Tuning a nanobody against a DUF5615 protein

The target is a DUF5615 domain-containing protein from Chloroflexota.

Target sequence: MKFLADENFNNRIIRGLLRRMDSLDLVRVQDLAIAAAADPTVLAWAAAEERVLLTHDKRTMPYYALSRIDKGELLTGVIVVDPELAIGGVIDDLLIIATCSTADDWVGRIEYLPL

Starting nanobody binder, numbered sequentially along the chain: QVQLVESGGGLVQAGGSLRLSCAASGYISNIIALGWFRQAPGKEREGVAAMRLSYGSALYADSVKGRFTISRDKGKNTVYLQMDSLKPEDTATYYCAALDYEIPDEVLFHWGQGTQVTVSS

Here is the predicted structure of the unmutated complex.
């Protein structure tokens, strides 16, 4: 299970995840050649790298993800996290997803936490 | 010291149903999820269904979605897997698993011994 964290994704969540599962394959947009890229580019990169996107953007990112599905383009999954959610609960949800599901389970999916 | 006991496996014809159960006991204070994995001979162990204990939310593999239902018995730390519309490809050893936070802050699976499910055509 491989994640891509959107550029503004809360780093406290990322640190909490990696503390509990240091083997978690998570990369951040800002650490990649796609830093500051527009949402369609981020989604295309996630699809090419077979990563599920983690984002706080509940408006434009879901719109572009749906657009990919409508065009028949691969969507490797999007998980939308409300930034007001308690971080501990978000970490628990993401750990369950990372350990109990596979990349195929997320193809074509846009999901909102809490599960 | 977490113990997981599976039951309910067996032989069933294609299109049939089985209900698996898994009782968790011992030191369960840090268990965040209970779930089911399966492994067919010569294949990798794969996730089937998982349930978050705090909210009862469920996660399913695409191959079983709509056919299998995970549920729990509050207060007993028992989860069930209702398997409907069974197919020969569902034949596997089914393992109960518990997702735990064990010291030092690492995620750990506890595994049951497994129960055999065989679906004949």
């Amino acid at each position: 299970m491989k994640f891509l964290a959107d550029e503004n994704f809360n780093n406290r969540i990322i640190r909490g995840l990696l503390r509990r599962m240091d083997s978690l394959d998570l990369v951040r947009v800002q650490d990649l050649a796609i830093a500051a890229a527009a949402d369609p580019t981020v989604l295309a990169w996630a699809a090419a790298e077979e990563r599920v996107l983690l984002t706080h953007d509940k408006r434009t990112m879901p719109y572009y993800a749906l657009s990919r599905i409508d065009k028949g383009e691969l969507l490797t999954g999007v998980i939308v996290v409300d930034p007001e959610l308690a971080i501990g609960g978000v970490i628990d949800d993401l750990l369950i997803i990372a350990t109990c599901s596979t990349a195929d389970d997320w193809v074509g999916r846009i999901e909102y936490l809490p599960l | 010291q977490v113990q997981l006991v599976e039951s309910g496996g067996g032989l069933v014809q294609a299109g049939g149903s089985l209900r698996l159960s898994c009782a968790a006991s011992g030191y369960i204070s840090n268990i965040i999820a209970l779930g089911w994995f399966r492994q067919a001979p010569g294949k990798e162990r794969e996730g089937v269904a998982a349930m978050r204990l705090s909210y009862g939310s469920a996660l399913y593999a695409d191959s079983v979605k709509g056919r299998f239902t995970i549920s729990r018995d509050k207060g007993k730390n028992t989860v069930y897997l209702q398997m409907d519309s069974l197919k020969p490809e569902d034949t596997a050893t089914y393992y109960c698993a518990a997702l735990d936070y064990e010291i030092p802050d690492e995620v750990l699976f506890h595994w049951g011994q497994g129960t055999q499910v065989t679906v004949s055509s």

All structures and binding outcomes here are computed, and none has been tested by experiment.

Step 1. In the binder's CDR3 loop, Val107 rests against target Arg20 and Leu95 and shares a backbone hydrogen bond with Arg20. How would Val107→Leu change engagement with the target?

Prediction: It greatly strengthens engagement, and this variant becomes the parent sequence for the next step. Leucine keeps the backbone bond but loses the packing, and binder Phe109 leaves target Cys100. These contacts do not explain the gain.

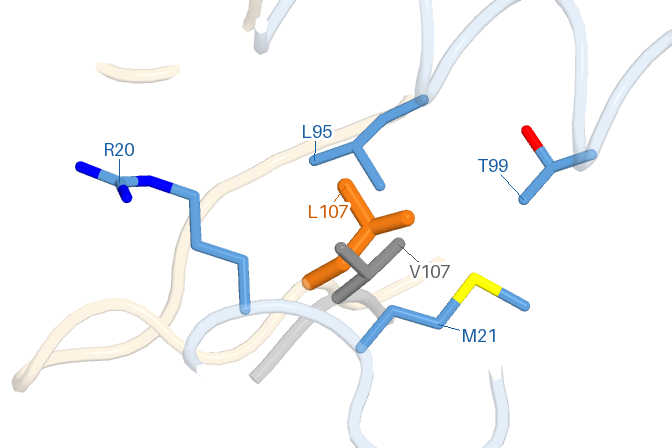
Val107→Leu, with the old side chain gray, the new one orange, and target Arg20, Met21, Leu95 and Thr99 blue. Only one of the repeated predictions is pictured each time, with dashes for its possible hydrogen bonds; the text follows the consensus of the predictions, so the two can differ.

Step 2. Binder Ser57, in CDR2, touches target Leu115 and hydrogen-bonds to its backbone. What is the expected outcome of Ser57→Trp?

Prediction: Binding is likely impaired relative to the parent sequence. Tryptophan contacts target Asp93, Ile96 and Leu115, trading the backbone bond for one to Asp93. Binder Arg52 stops packing against Asp93, so the large ring may crowd its neighbor.

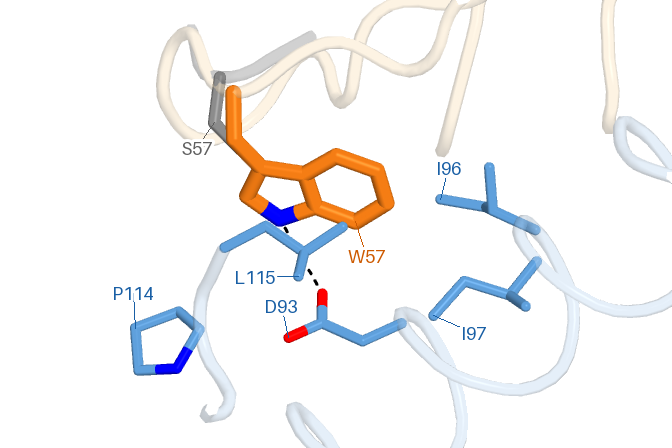
Ser57→Trp beside target Asp93, Ile96 and Leu115.

Step 3. Binder Tyr101, in CDR3, lies against target Arg20, Asp92 and Leu95 and hydrogen-bonds to Asp92. True or false: Tyr101→Ile would boost affinity?

Prediction: False; affinity drops sharply. Isoleucine retains only the Arg20 contact, although binder Leu107 now reaches target Met21. A shorter, nonpolar side chain probably cannot replace the ring and its hydroxyl.

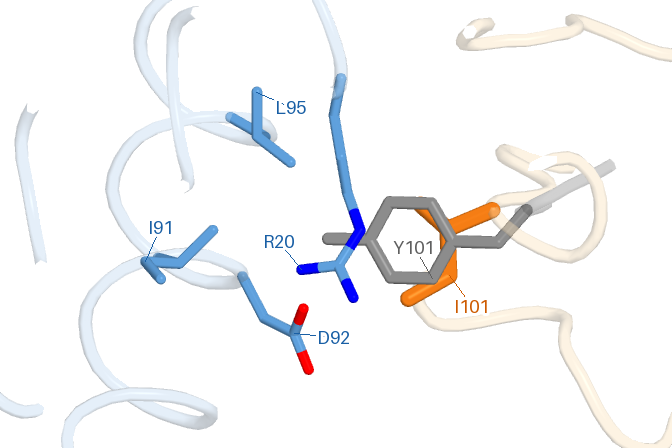
Tyr101→Ile with target Arg20, Asp92 and Leu95.

Step 4. Binder Ser57 bonds to the backbone of target Leu115, and binder Asp105, in CDR3, forms a salt bridge with target Arg19. Does Ser57→Val + Asp105→Ile bind more tightly than the parent sequence?

Prediction: No; binding is much weaker. Valine touches Leu115 without the hydrogen bond, and isoleucine only grazes target Arg19 and Arg20. Either lost polar interaction could be responsible.

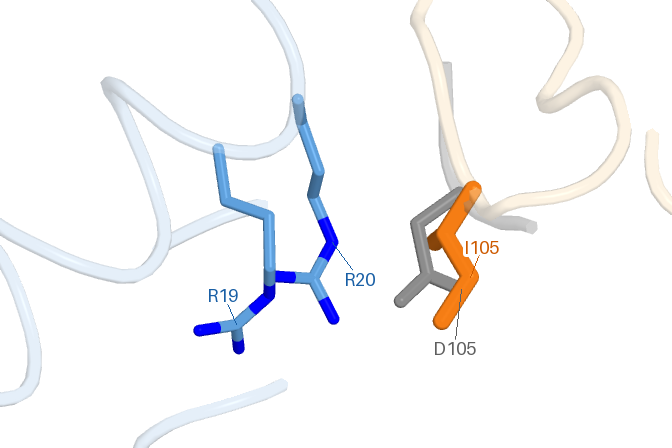
Asp105→Ile near target Arg19 and Arg20.

Step 5. Binder Glu106, in CDR3, just brushes target Arg20. How would Glu106→Lys change engagement?

Prediction: It greatly weakens engagement, and the binder has no reliable modeled position. A positive charge near the target's arginines may be unfavorable, but so faint a contact explains little.

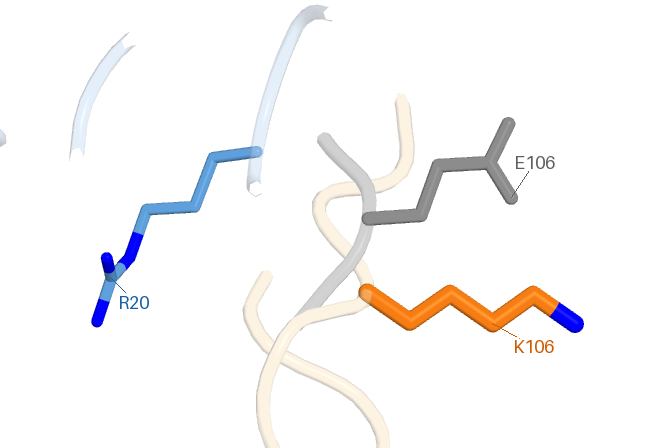
Glu106→Lys laid onto the parent sequence's pose, with target Arg20.

Step 6. In CDR2, binder Ser57 bonds to target Leu115, while Leu59 covers target Ile97 and Cys100. What should we expect from Ser57→Leu + Leu59→Val?

Prediction: Binding is likely to be severely impaired. The complex is too uncertain to assign new contacts. Added bulk at binder position 57, shorter reach at 59, or both could be the cause.

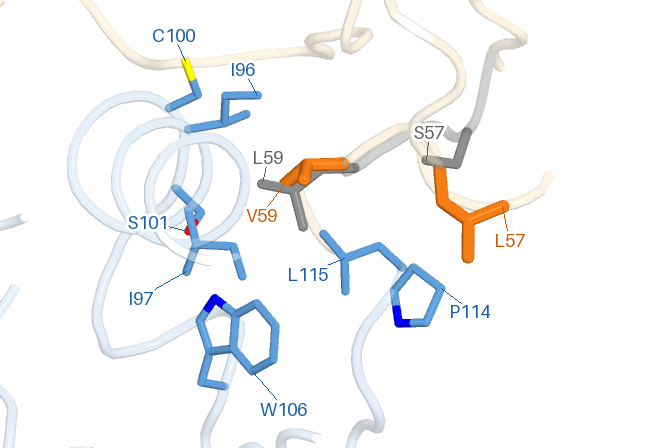
Ser57→Leu + Leu59→Val with target Ile97, Cys100 and Leu115.

Step 7. Binder Tyr101 offers both a hydrogen bond to target Asp92 and packing against Arg20, Asp92 and Leu95. True or false: Tyr101→Asn would raise affinity?

Prediction: False; affinity falls steeply. Asparagine keeps the bond but none of the packing. Binder Leu107 also loses its backbone bond to target Arg20, while binder Phe109 regains target Cys100. A hydrogen bond alone seems insufficient here.

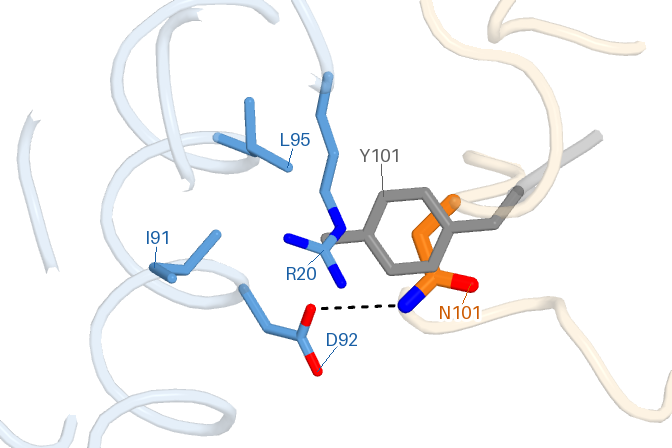
Tyr101→Asn among target Arg20, Asp92 and Leu95.

Step 8. Binder Leu99, in CDR3, sits against target Ile96 and Cys100, and binder Glu106 skims target Arg20. Does Leu99→Trp + Glu106→Lys bind more tightly than the parent sequence?

Prediction: Yes, it binds more tightly, and both substitutions carry forward. Tryptophan keeps leucine's contacts and adds a hydrogen bond to target Thr99, while lysine hardly reaches target Arg19 and Arg20. Binder Arg52 shifts its packing from target Asp93 to Asp92. Since lysine alone fares badly in step 5, tryptophan probably supplies the gain, pairing a broad nonpolar face with a hydrogen-bond donor.

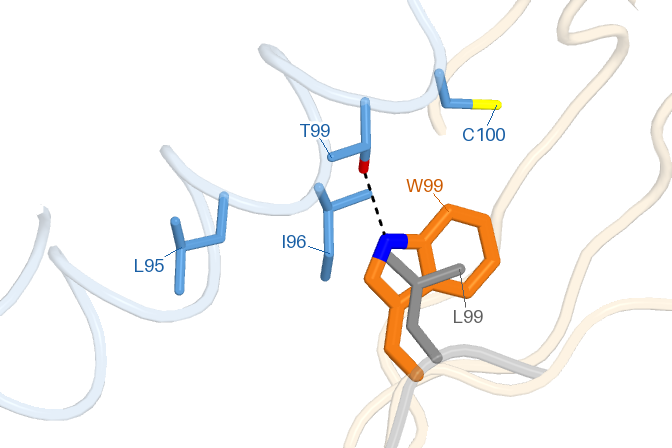
Leu99→Trp with target Leu95, Ile96, Thr99 and Cys100.

Step 9. Binder Arg52, in CDR2, forms salt bridges with target Asp92 and Asp93 and bonds to the backbone of Gly89. Binder Phe109, in CDR3, touches target Thr99. How would Arg52→Tyr + Phe109→Glu change engagement?

Prediction: It weakens engagement greatly, leaving no dependable arrangement of the complex. The pair removes a positive charge and adds a negative one near an acidic helix, which may be costly, but their effects cannot be separated.

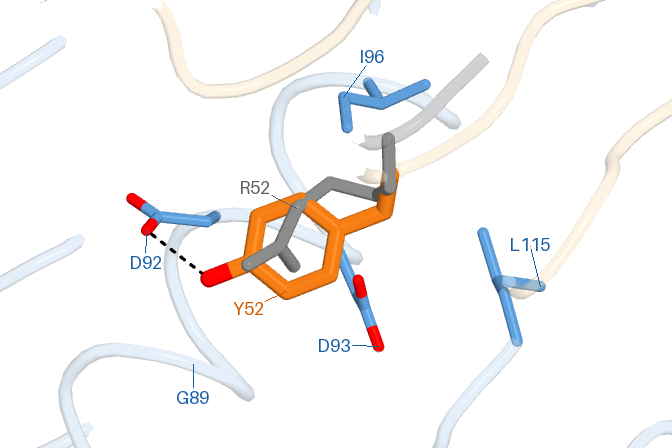
Arg52→Tyr beside target Gly89, Asp92 and Asp93.

Step 10. The ring of binder Tyr101 still spans target Arg20, Asp92 and Leu95, with a hydrogen bond to Asp92. What is the expected outcome of Tyr101→His?

Prediction: Binding is likely impaired. Histidine preserves the bond but loses the packing, and binder Arg52 loses its bond to target Gly89. Together with isoleucine and asparagine, this suggests that the site needs both tyrosine's size and its polar tip.

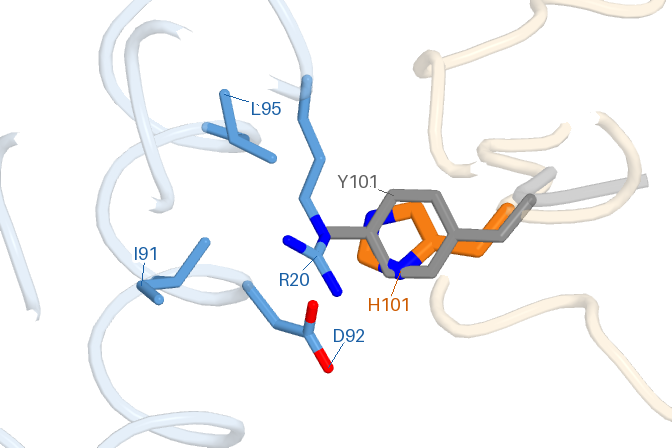
Tyr101→His with target Arg20, Asp92 and Leu95.

Step 11. Binder Arg52 pairs with target Asp92 and Asp93 and bonds to Gly89, whereas its CDR2 neighbor Tyr55 has no consistent partner. True or false: Arg52→Gln + Tyr55→Phe would boost affinity?

Prediction: False; affinity stays about level, and the parent sequence stands. Glutamine gives up the salt bridges but keeps the Gly89 bond and touches target Asp92 and Ile96. Phenylalanine meets target Gly89 and Pro114. Binder Leu59 gains target Cys100, and binder Ile32 loses target Ile96. New packing may offset the missing charge, or the bridges may contribute little.

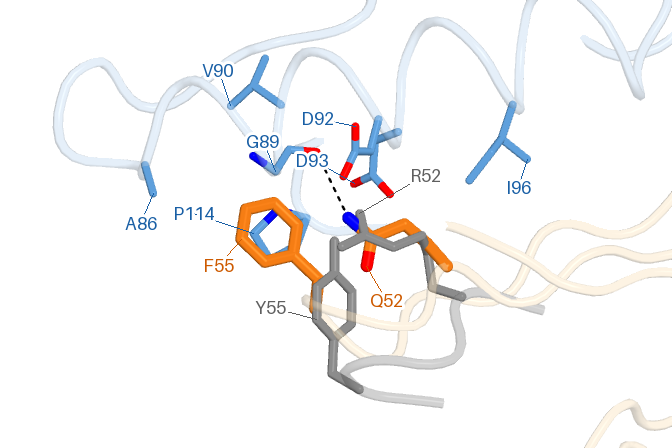
Arg52→Gln + Tyr55→Phe with target Gly89, Asp92, Asp93, Ile96 and Pro114.

Step 12. Binder Ser57 still touches target Leu115 and bonds to its backbone. Does Ser57→Gly bind more tightly than the parent sequence?

Prediction: Yes, binding is tighter, and glycine joins the parent sequence. It loses the bond and scarcely meets Leu115, so contacts do not account for the gain. Glycine may relieve crowding or let the backbone relax, which would fit the poor results of variants with larger residues here.

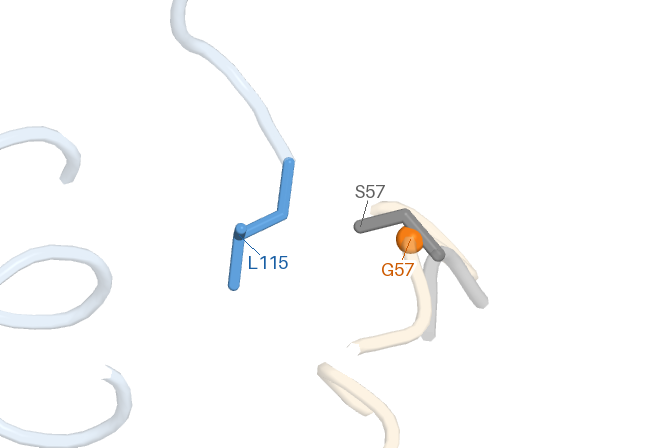
Ser57→Gly next to target Leu115.

Step 13. Binder Trp99 covers target Ile96 and Cys100 and hydrogen-bonds to target Thr99. How would the reversal Trp99→Leu change engagement?

Prediction: It greatly weakens engagement. The binder shifts, leucine touches only Ile96, and binder Asp105 loses a salt bridge to target Arg20. This single substitution supports the idea that tryptophan anchors the binder, at least with Lys106 present.

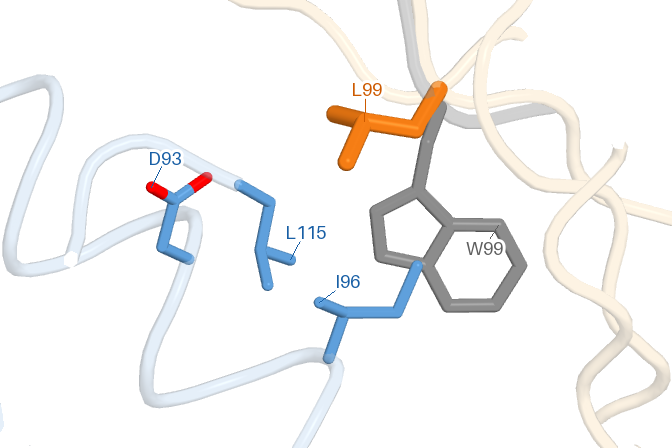
Trp99→Leu, with the old binder laid onto the new pose, near target Asp93, Ile96 and Leu115.

Step 14. Binder Arg52 engages target Gly89, Asp92, Asp93 and Ile96, and binder Tyr101 meets target Arg20, Asp92 and Leu95. What should we expect from Arg52→His + Tyr101→Arg?

Prediction: Binding is likely to be far poorer, and the binder cannot be placed with confidence. Both substitutions alter partners of Asp92, and the new arginine might repel target Arg20, but neither can be blamed alone.

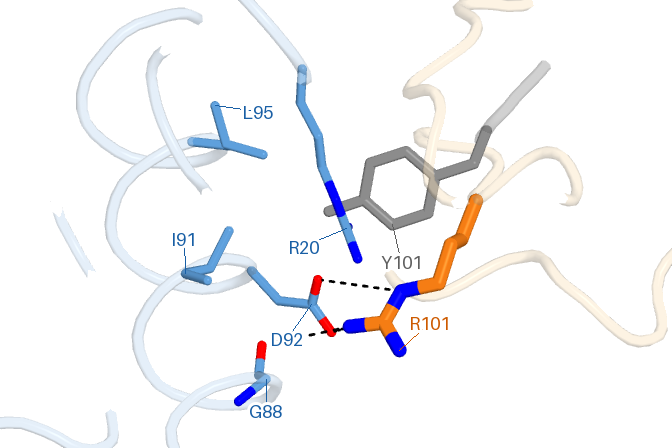
Tyr101→Arg among target Arg20, Asp92 and Leu95.

Step 15. Binder Ala58, in CDR2, makes only glancing contact with target Leu115. True or false: Ala58→Thr would raise affinity?

Prediction: False; affinity is essentially unchanged, and alanine stays. Threonine's contact is just as faint, so this position is probably too peripheral for the change to matter.

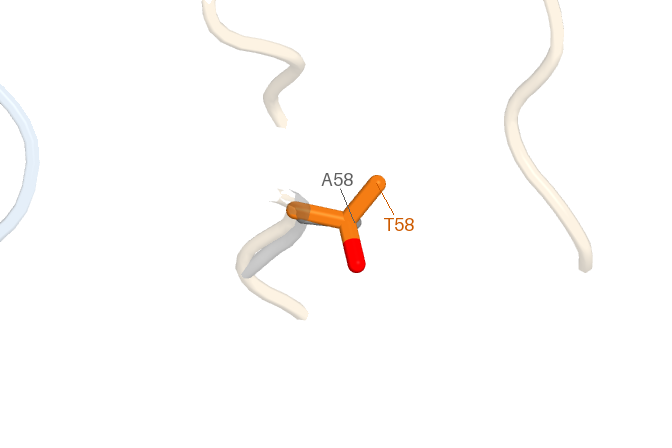
Ala58→Thr, with no target residue close enough to draw.

Step 16. Binder Ala50, in CDR2, touches target Cys100, and binder Asp105 forms salt bridges with target Arg19 and Arg20. Does Ala50→Val + Asp105→Gln bind more tightly than the parent sequence?

Prediction: No; binding is much weaker. Valine adds contact with target Ile96, but binder Trp99 loses Cys100. Neutral glutamine forfeits both bridges and merely brushes Arg20. Lost charge pairing would echo step 4, though crowding by valine is also plausible.

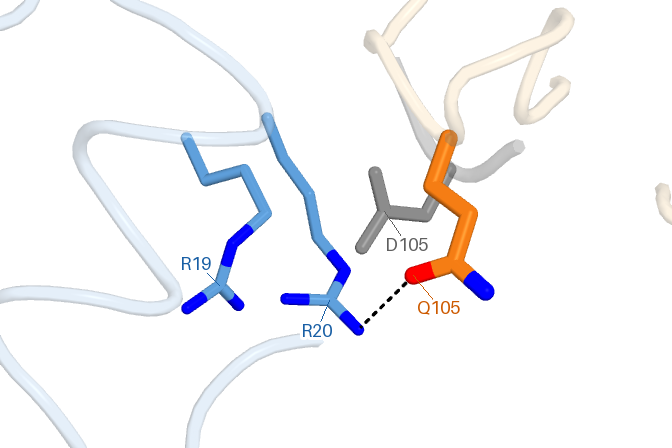
Asp105→Gln near target Arg19 and Arg20.

Step 17. Binder Ile32, in CDR1, leans on target Asp92 and Ile96. How would Ile32→Phe change engagement?

Prediction: It leaves engagement about the same, so isoleucine remains. Phenylalanine touches the same residues, while binder Tyr101 stops packing against Asp92. The extra bulk appears tolerated but brings no new partner.

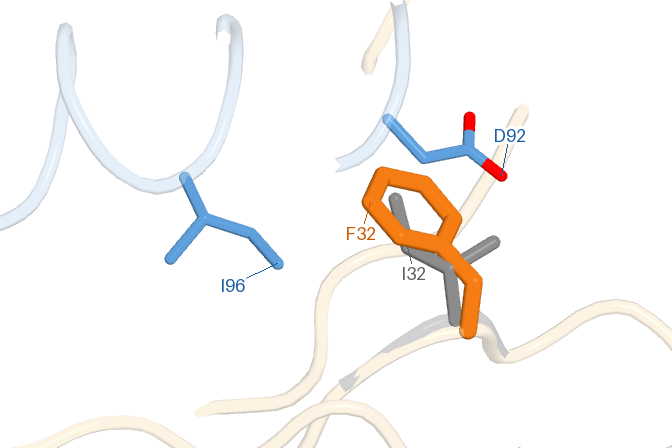
Ile32→Phe with target Asp92 and Ile96.

The best design overall carries Ser57→Gly + Leu99→Trp + Glu106→Lys + Val107→Leu. It is predicted to bind far better than the starting nanobody, with a confidently modeled interface.

Final sequence: QVQLVESGGGLVQAGGSLRLSCAASGYISNIIALGWFRQAPGKEREGVAAMRLSYGGALYADSVKGRFTISRDKGKNTVYLQMDSLKPEDTATYYCAAWDYEIPDKLLFHWGQGTQVTVSS

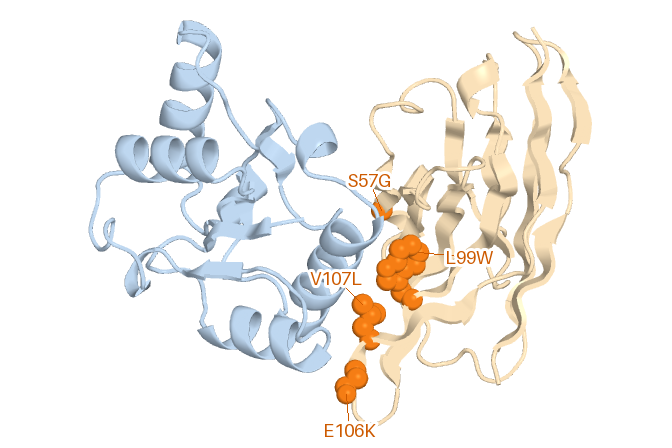
The final complex, with the target pale blue, the binder pale orange, and side chains that differ from the start as orange spheres.

The predictions favor a binder that covers the target helix around Ile96 and Cys100 with nonpolar groups and offers polar partners alongside. Aromatic residues that also hydrogen-bond appear to carry this interface: binder Trp99, bonded to target Thr99, and binder Tyr101, bonded to target Asp92. Leucine at binder position 107 and glycine at 57 are also favored, for reasons the contacts leave open.

Less certainly, because these positions change only in paired substitutions, the predictions favor an acid at binder position 105 facing target Arg19 and Arg20, and a long hydrogen-bond donor at binder position 52 reaching target Gly89. On the binder, they argue against smaller residues at 99 or 101, bulk at 57, and Lys106 without Trp99.